User: The target is an M48 family metallopeptidase from a Chloroflexota bacterium: MPSPRTKPAGPETFTLTGADGATVQVRVVRSARRTKSIAAGWAGPGLIEVRAPLATSQREVKRAVEKLLPRLERSQARRPPPSDDEAERRAQQLNARHFGGQLAWQSIRFVSNQRSRYGSCTPGSGTIRISDRLRVVPVWVLDYVLMHELAHLREPNHSPAFWALVNRYPLAERARGFLLGMAHAGHLPHEEDDDAN
The starting binder is a nanobody: QVQLQESGGGLVQPGGSLRLSCAASGRTSDIEAMSWFRQAPGKEREFVAVAARGGSITFYADSVQGRFTVSRDDAKNTVYLQMNSLKPEDTAVYYCAIIDDGGLSIDPRYWGQGTQVTVSA

Predicted complex (target, then binder):
């Protein structure tokens, strides 16, 4: 039963134009165990993964995805990407819940020019900058990054005291795992598939 | 402010095993994750495995899943890569790398100098 692990050509992909004109990438995964149905879902920002039978033509796959795309886009668009104002509101809620409302800051903004970090805090000016890559993650991941930067207003170093503050957020460990998965090779945790796998 | 020193590389036959180690020294309190990357001749450096602080959260590249195990000893600030069922395609320079700030760093910030692994008959 063992086969060489050597993979031949790269995965089958194509692009589609969404209802709003945005480009969507599609990655096709074919399986001999799948006999009739084509299933599609989001595998990451702007990326749809399609599971299809081996015998299904590329034309049939593309047609099926085009038919499903409006539903997939509606499910992704149910929650608009957070604005700077929404990040501020969430930070105020975290401050009230976890810091007794005692923290103060000048501004929180999403930025596009931060390549090496998901968030940063400049304590002298009280400015917090959040990578705009976090506009497409679950809000509980955004909240973790906000907690991390808020904690720097009290603890500038990653001391045990700093981590005690951050870990007041109940989903901190899960969010750290999500961020590590997002950073490394597109192998994001799949929340919808926990029970299926 | 963080120095990384890899060890454990070498020449091994296909199907064999190696265990790599990487010790971190210097300012180690910020280390959220320790990771392994590799670079084969003429190819781009690619992710292999990562272990988060505490060692309970790990991720692996598809090409090594099930054959490699990453672990860490936080008391020694050391990450290990147990490589089993080695194949010629695993031949590369293996680098240890540090992701800091609780997963807030996107790219690894510190890199070791690498250790050569060669899988050849």
């Amino acid at each position: 039963m063992p086969s060489p692990r050597t993979k031949p050509a790269g995965p089958e992909t194509f692009t589609l134009t969404g209802a709003d004109g945005a480009t969507v990438q599609v990655r096709v995964v074919r399986s001999a165990r799948r006999t009739k149905s084509i299933a599609a879902g989001w595998a990451g920002p702007g990326l749809i993964e399609v599971r299809a039978p081996l015998a299904t033509s590329q034309r049939e796959v593309k047609r099926a995805v085009e038919k499903l795309l409006p539903r997939l886009e509606r499910s992704q668009a149910r929650r608009p990407p957070p604005s700077d104002d929404e990040a501020e509101r969430r930070a105020q809620q975290l401050n009230a819940r976890h810091f007794g409302g005692q923290l103060a800051w000048q501004s929180i903004r999403f930025v596009s020019n931060q390549r090496s970090r998901y968030g940063s805090c400049t304590p002298g000016s009280g400015t917090i900058r959040i990578s705009d890559r976090l506009r497409v993650v679950p809000v509980w991941v955004l909240d973790y990054v906000l907690m991390h930067e808020l904690a720097h207003l009290r603890e500038p170093n990653h001391s045990p005291a700093f981590w005690a503050l951050v870990n007041r957020y109940p989903l901190a460990e899960r969010a750290r795992g999500f961020l590590l998965g997002m950073a490394h090779a597109g192998h994001l945790p799949h929340e919808e598939d926990d029970d299926a796998n | 402010q963080v120095q990384l020193q890899e060890s454990g590389g070498g020449l091994v036959q296909p199907g064999g095993s190696l265990r790599l180690s990487c010790a971190a020294s210097g300012r180690t309190s910020d280390i959220e994750a320790m990771s392994w990357f590799r670079q084969a001749p003429g190819k781009e450096r690619e992710f292999v495995a990562v272990a988060a602080r505490g060692g309970s959260i790990t991720f692996y590249a598809d090409s090594v899943q099930g054959r490699f195990t990453v672990s860490r000893d936080d008391a020694k600030n050391t990450v290990y890569l147990q490589m089993n069922s080695l194949k010629p395609e695993d031949t590369a320079v293996y680098y240890c790398a540090i992701i800091d700030d609780g997963g807030l760093s996107i790219d690894p910030r510190y890199w070791g100098q690498g250790t050569q692994v060669t899988v050849s008959a």
How does it sit?

Model: Every structure and outcome here is a computational prediction, with nothing measured in an assay. Numbering is sequential along each chain, not by an antibody scheme.

The binder's CDR2 and neighbouring framework cover the target helix bearing Leu180 and His184. In CDR3, binder Leu104 and Ile106 form backbone hydrogen bonds with target Tyr118 and Ser116, while binder Asp101 makes a salt bridge with target Arg117.

User: What would you expect the first step, I99R, to do to binding?

Model: Probably strengthen it, so it is carried forward. In CDR3, Ile99 packs against target Leu180 and His184. Arginine still touches Leu180 and hydrogen-bonds to His184, so a long chain with a polar tip seems to suit both. The pose shifts, and binder Phe37 and Phe59 give up some packing.

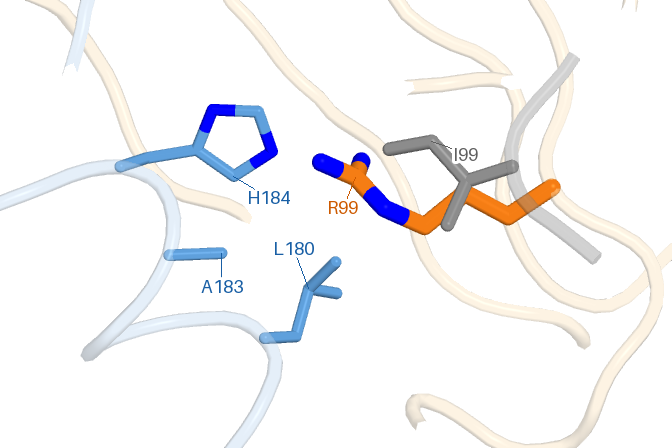
I99R near target Leu180, Ala183 and His184, with the old side chain gray, the new one orange and target residues blue. Here and below, any dashes link polar atoms that lie close in one sampled model; the text counts only contacts that most of the models share.

User: How does V50H affect affinity?

Model: Predicted affinity decreases, so Val50 stays. This CDR2 valine rests on target Leu180 and His184. Histidine yields no reliable pose, so I can only infer that its larger, polar ring fits poorly.

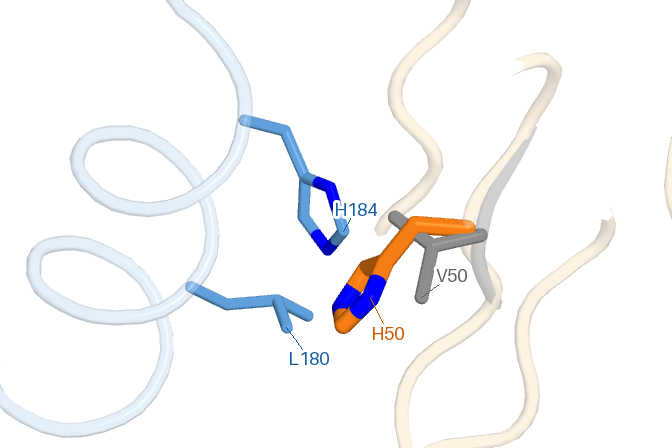
V50H laid onto the earlier pose, beside target Leu180 and His184.

User: Is A33S favourable or unfavourable?

Model: Favourable in the prediction, and it joins the running best. Both alanine and serine at this CDR1 position touch target Leu180, while binder Ile57 leaves target Gly177. These contacts don't explain the gain.

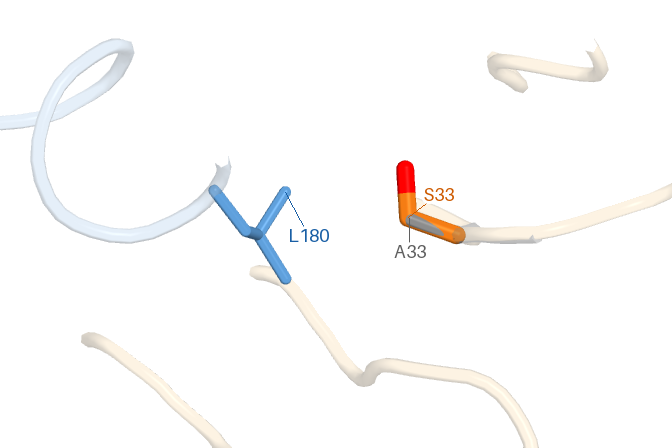
A33S beside target Leu180, with the old binder laid onto the new pose.

User: What should A52V do to binding?

Model: Probably weaken it greatly, so it is dropped. Ala52 in CDR2 only grazes target Leu180. Valine presses against it, but the pose moves and binder Val50 loses its own contact there. The added bulk may displace its neighbour.

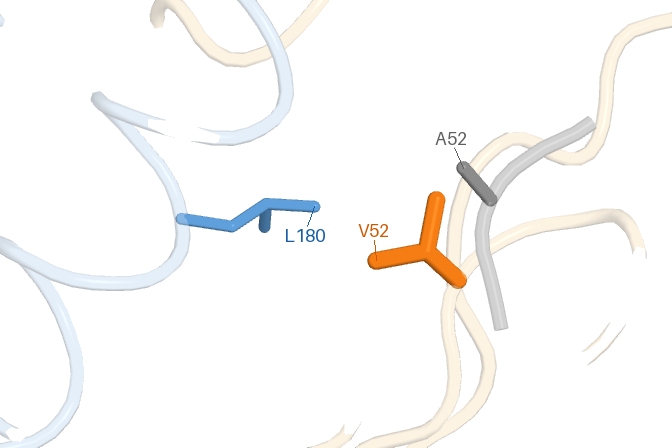
A52V beside target Leu180.

User: Evaluate L104E.

Model: Affinity is predicted to fall, and leucine stays. Leu104 nestles among target Tyr118, Tyr144, Val145 and His148. Glutamate keeps the backbone bond to Tyr118 and gains a hydrogen bond to target His158, but loses much of that packing and approaches the like-charged target Glu149. The pose shifts, breaking binder Asp101's salt bridge. This pocket appears to prefer a hydrophobic group.

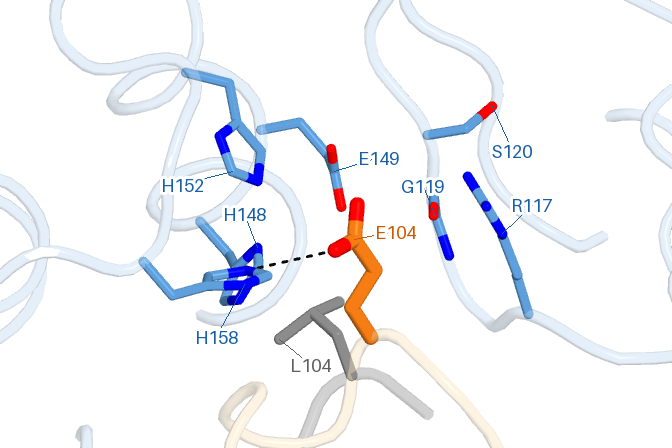
L104E among target residues including His148, Glu149 and His158.

User: Does D30Y help or hurt?

Model: It is predicted to help and is kept. Asp30 in CDR1 by now only brushes target His158 and Trp163. Tyrosine packs against Trp163 and hydrogen-bonds to target Arg176, plausibly because it offers both an aromatic face and a far-reaching hydroxyl.

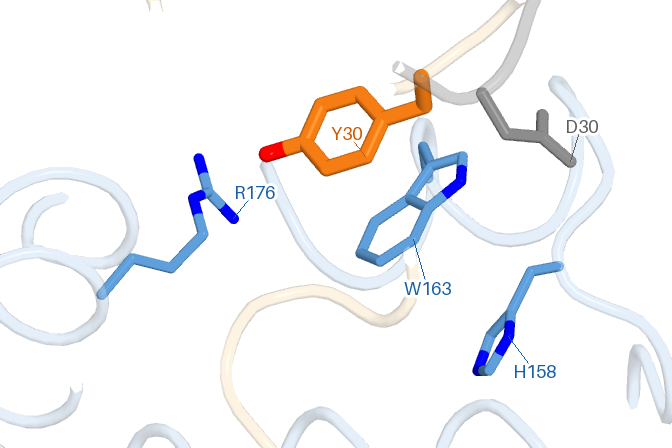
D30Y with target His158, Trp163 and Arg176.

User: What do you expect from G102W?

Model: Probably much weaker binding, so glycine remains. Gly102 in CDR3 hydrogen-bonds through its backbone to target Tyr144. Tryptophan trades that for contact with target Trp163 and Arg176. Binder Tyr30, Asp101 and Leu104 also lose contacts, including Tyr30's bond to Arg176, which suggests crowding.

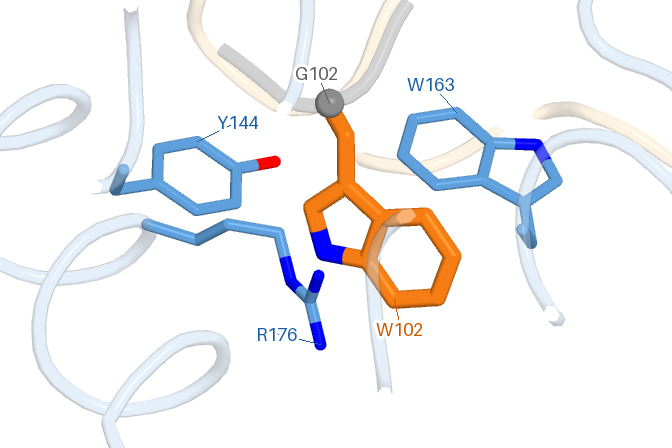
G102W with target Tyr144, Trp163 and Arg176.

User: What is the effect of I57V on affinity?

Model: None discernible in the prediction, so the running best stands. Ile57 in CDR2 now touches target Arg27, whereas the shorter valine has no lasting contact. Binder Ile106 also leaves target Arg117. Neither loss seems to matter much.

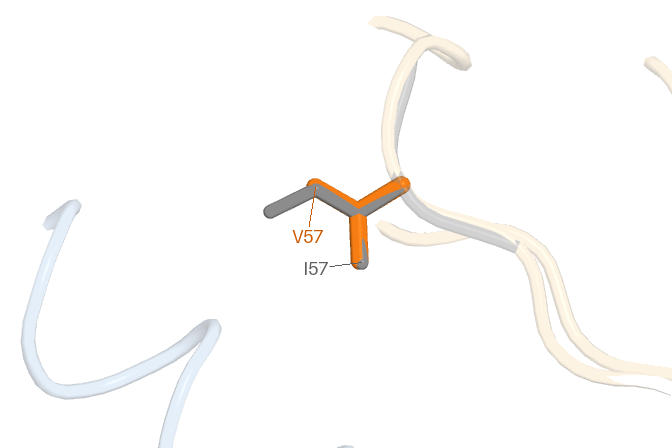
I57V with the old binder laid onto the new pose and no target residue close enough to draw.

User: Is D101Q favourable?

Model: It is predicted to be strongly unfavourable and is discarded. Asp101 has its salt bridge with target Arg117 and a backbone hydrogen bond to target His148. Neutral glutamine loses both and merely rests on target His158, while binder Tyr30 and Ser105 lose hydrogen bonds too. The short, charged side chain may help organise the loop.

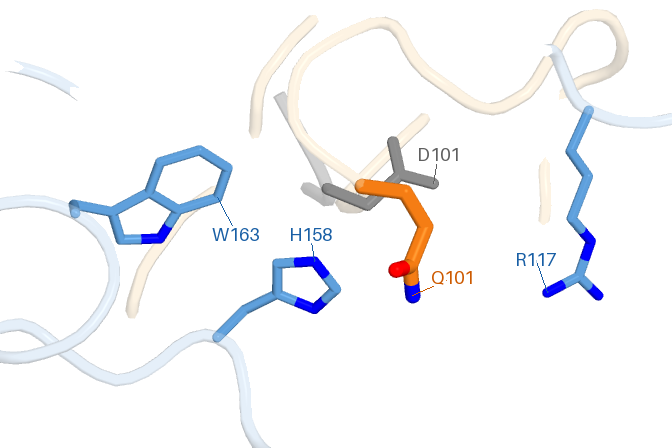
D101Q with target Arg117, His158 and Trp163.

User: What would G102A do to binding?

Model: Probably weaken it sharply, so Gly102 stays. Alanine preserves the backbone bond to target Tyr144 and adds contact with target Trp163, yet binder Tyr30 again loses its bond to target Arg176. Even a methyl may be too much here, or the loop may need glycine's backbone freedom.

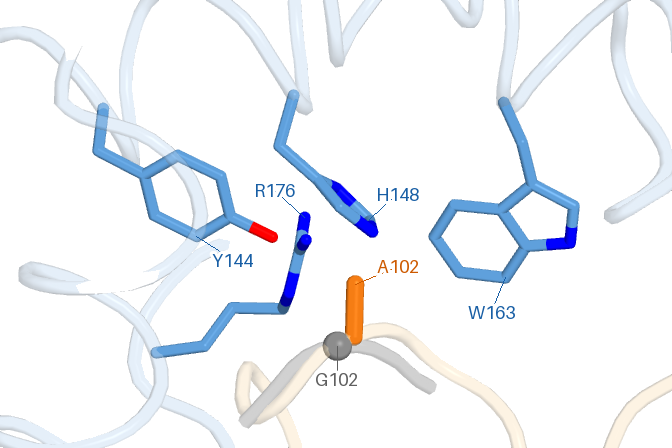
G102A with target Tyr144, His148, Trp163 and Arg176.

User: Evaluate S33L.

Model: Predicted affinity drops steeply, and serine is retained. Ser33 lies against target Leu180, while leucine gives no dependable pose to inspect. Since alanine and serine both fit, space is the likely limit.

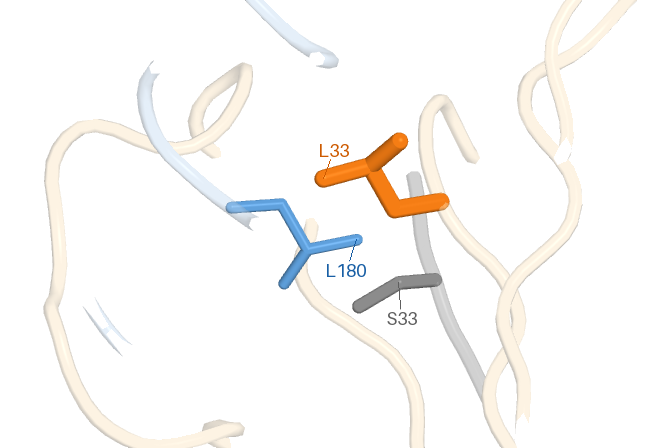
S33L beside target Leu180.

User: Is I57L favourable or unfavourable?

Model: Neither; it looks neutral in the prediction, so Ile57 stays. Leucine touches target Gly177 instead of target Arg27, and binder Ile106 again leaves target Arg117. This position seems indifferent among similar hydrophobic residues.

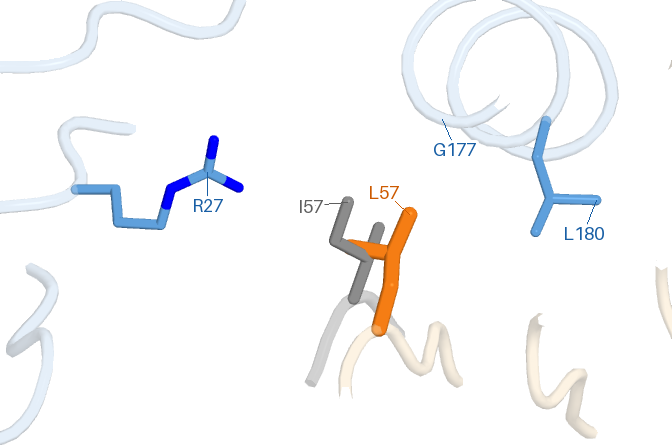
I57L with target Arg27, Gly177 and Leu180.

User: What would you expect from I106V+D107H+Y110H?

Model: Probably stronger binding, and all three CDR3 changes are carried forward. Val106 keeps isoleucine's backbone bond to target Ser116 and its packing on Tyr118, exchanging target Arg117 for Pro189. Asp107 only skims target Ser116, whereas histidine lies against target Leu188, Pro189 and Glu191 and hydrogen-bonds to Pro189's backbone. Position 110 has no stable contact before or after. Binder Ser29 also gains contacts with target His158 and Pro160. The changes come together, so none can be credited alone.

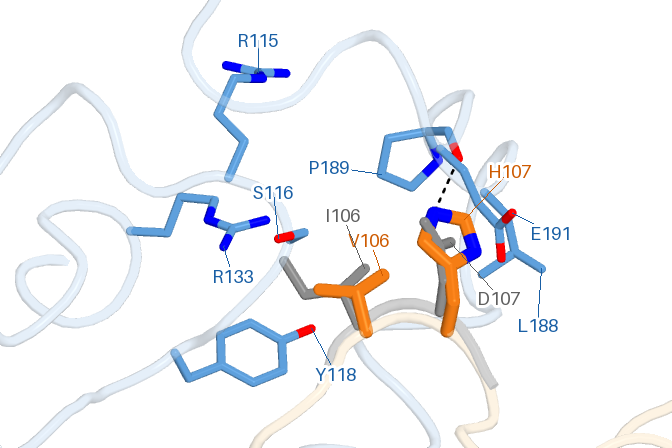
I106V and D107H among target residues including Ser116, Tyr118, Leu188, Pro189 and Glu191.

User: How does G102I affect affinity?

Model: Predicted affinity decreases greatly, so it is set aside. Isoleucine loses glycine's bond to target Tyr144 and hardly reaches target Arg117 and His158. In the shifted pose, binder Val106 and His107 gain packing, but Ser29 loses its contacts and Tyr30 its bond to target Arg176. Again, a side chain here seems to disturb CDR1's hold.

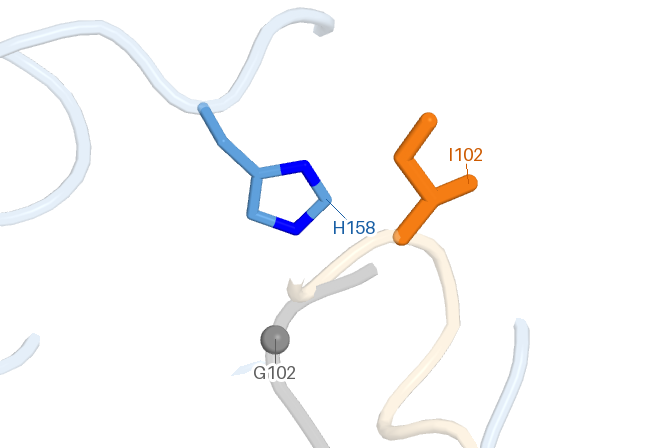
G102I near target His158, with the old binder laid onto the new pose.

User: Does G103S help or hurt?

Model: It is predicted to hurt, so glycine stays. Gly103 in CDR3 lightly touches target Tyr118 and Leu179. Serine packs against target Arg176 and Leu179 and hydrogen-bonds to Arg176's backbone. Those added contacts don't explain the decline; the loop may prefer glycine's flexibility.

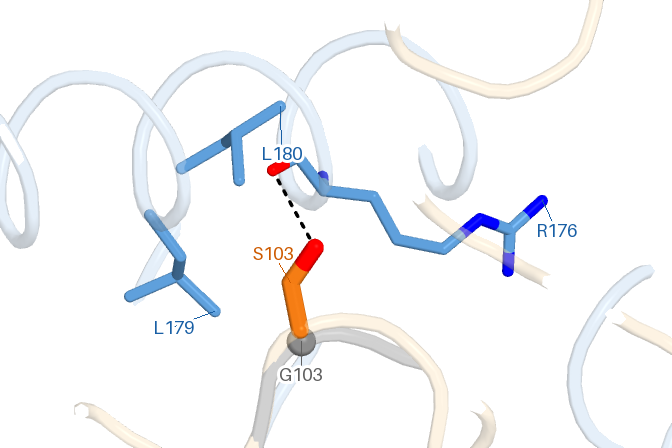
G103S with target Arg176, Leu179 and Leu180.

User: Which design is best overall?

Model: The one carrying D30Y+A33S+I99R+I106V+D107H+Y110H, predicted to bind far better than the start, with a confidently modelled interface: QVQLQESGGGLVQPGGSLRLSCAASGRTSYIESMSWFRQAPGKEREFVAVAARGGSITFYADSVQGRFTVSRDDAKNTVYLQMNSLKPEDTAVYYCAIRDDGGLSVHPRHWGQGTQVTVSA

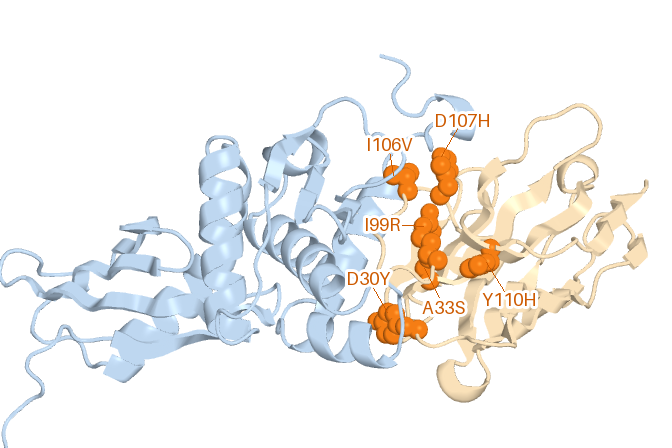
The final complex, with the target pale blue, the binder pale orange and side chains that differ from the start as orange spheres.

User: What does this target want from a binder?

Model: Around target Leu180 and His184, the predictions favour small residues at binder positions 33 and 52, valine at 50, and an arginine at 99 that both packs and hydrogen-bonds. At target Trp163 and Arg176, they favour tyrosine at binder position 30.

In CDR3, they favour aspartate at 101, although its salt bridge is absent from the final model, glycines at 102 and 103, and hydrophobic Leu104 in the pocket by target Tyr118 and Tyr144. Binder Val106 and His107, supported only as a set with His110, extend the interface to the target loop around Pro189. Binder position 57 tolerates isoleucine, valine or leucine.

The predictions argue against extra bulk at binder positions 33, 50 and 52, negative charge at 104, and above all a side chain at 102. A new contact is often no gain when neighbouring residues lose theirs.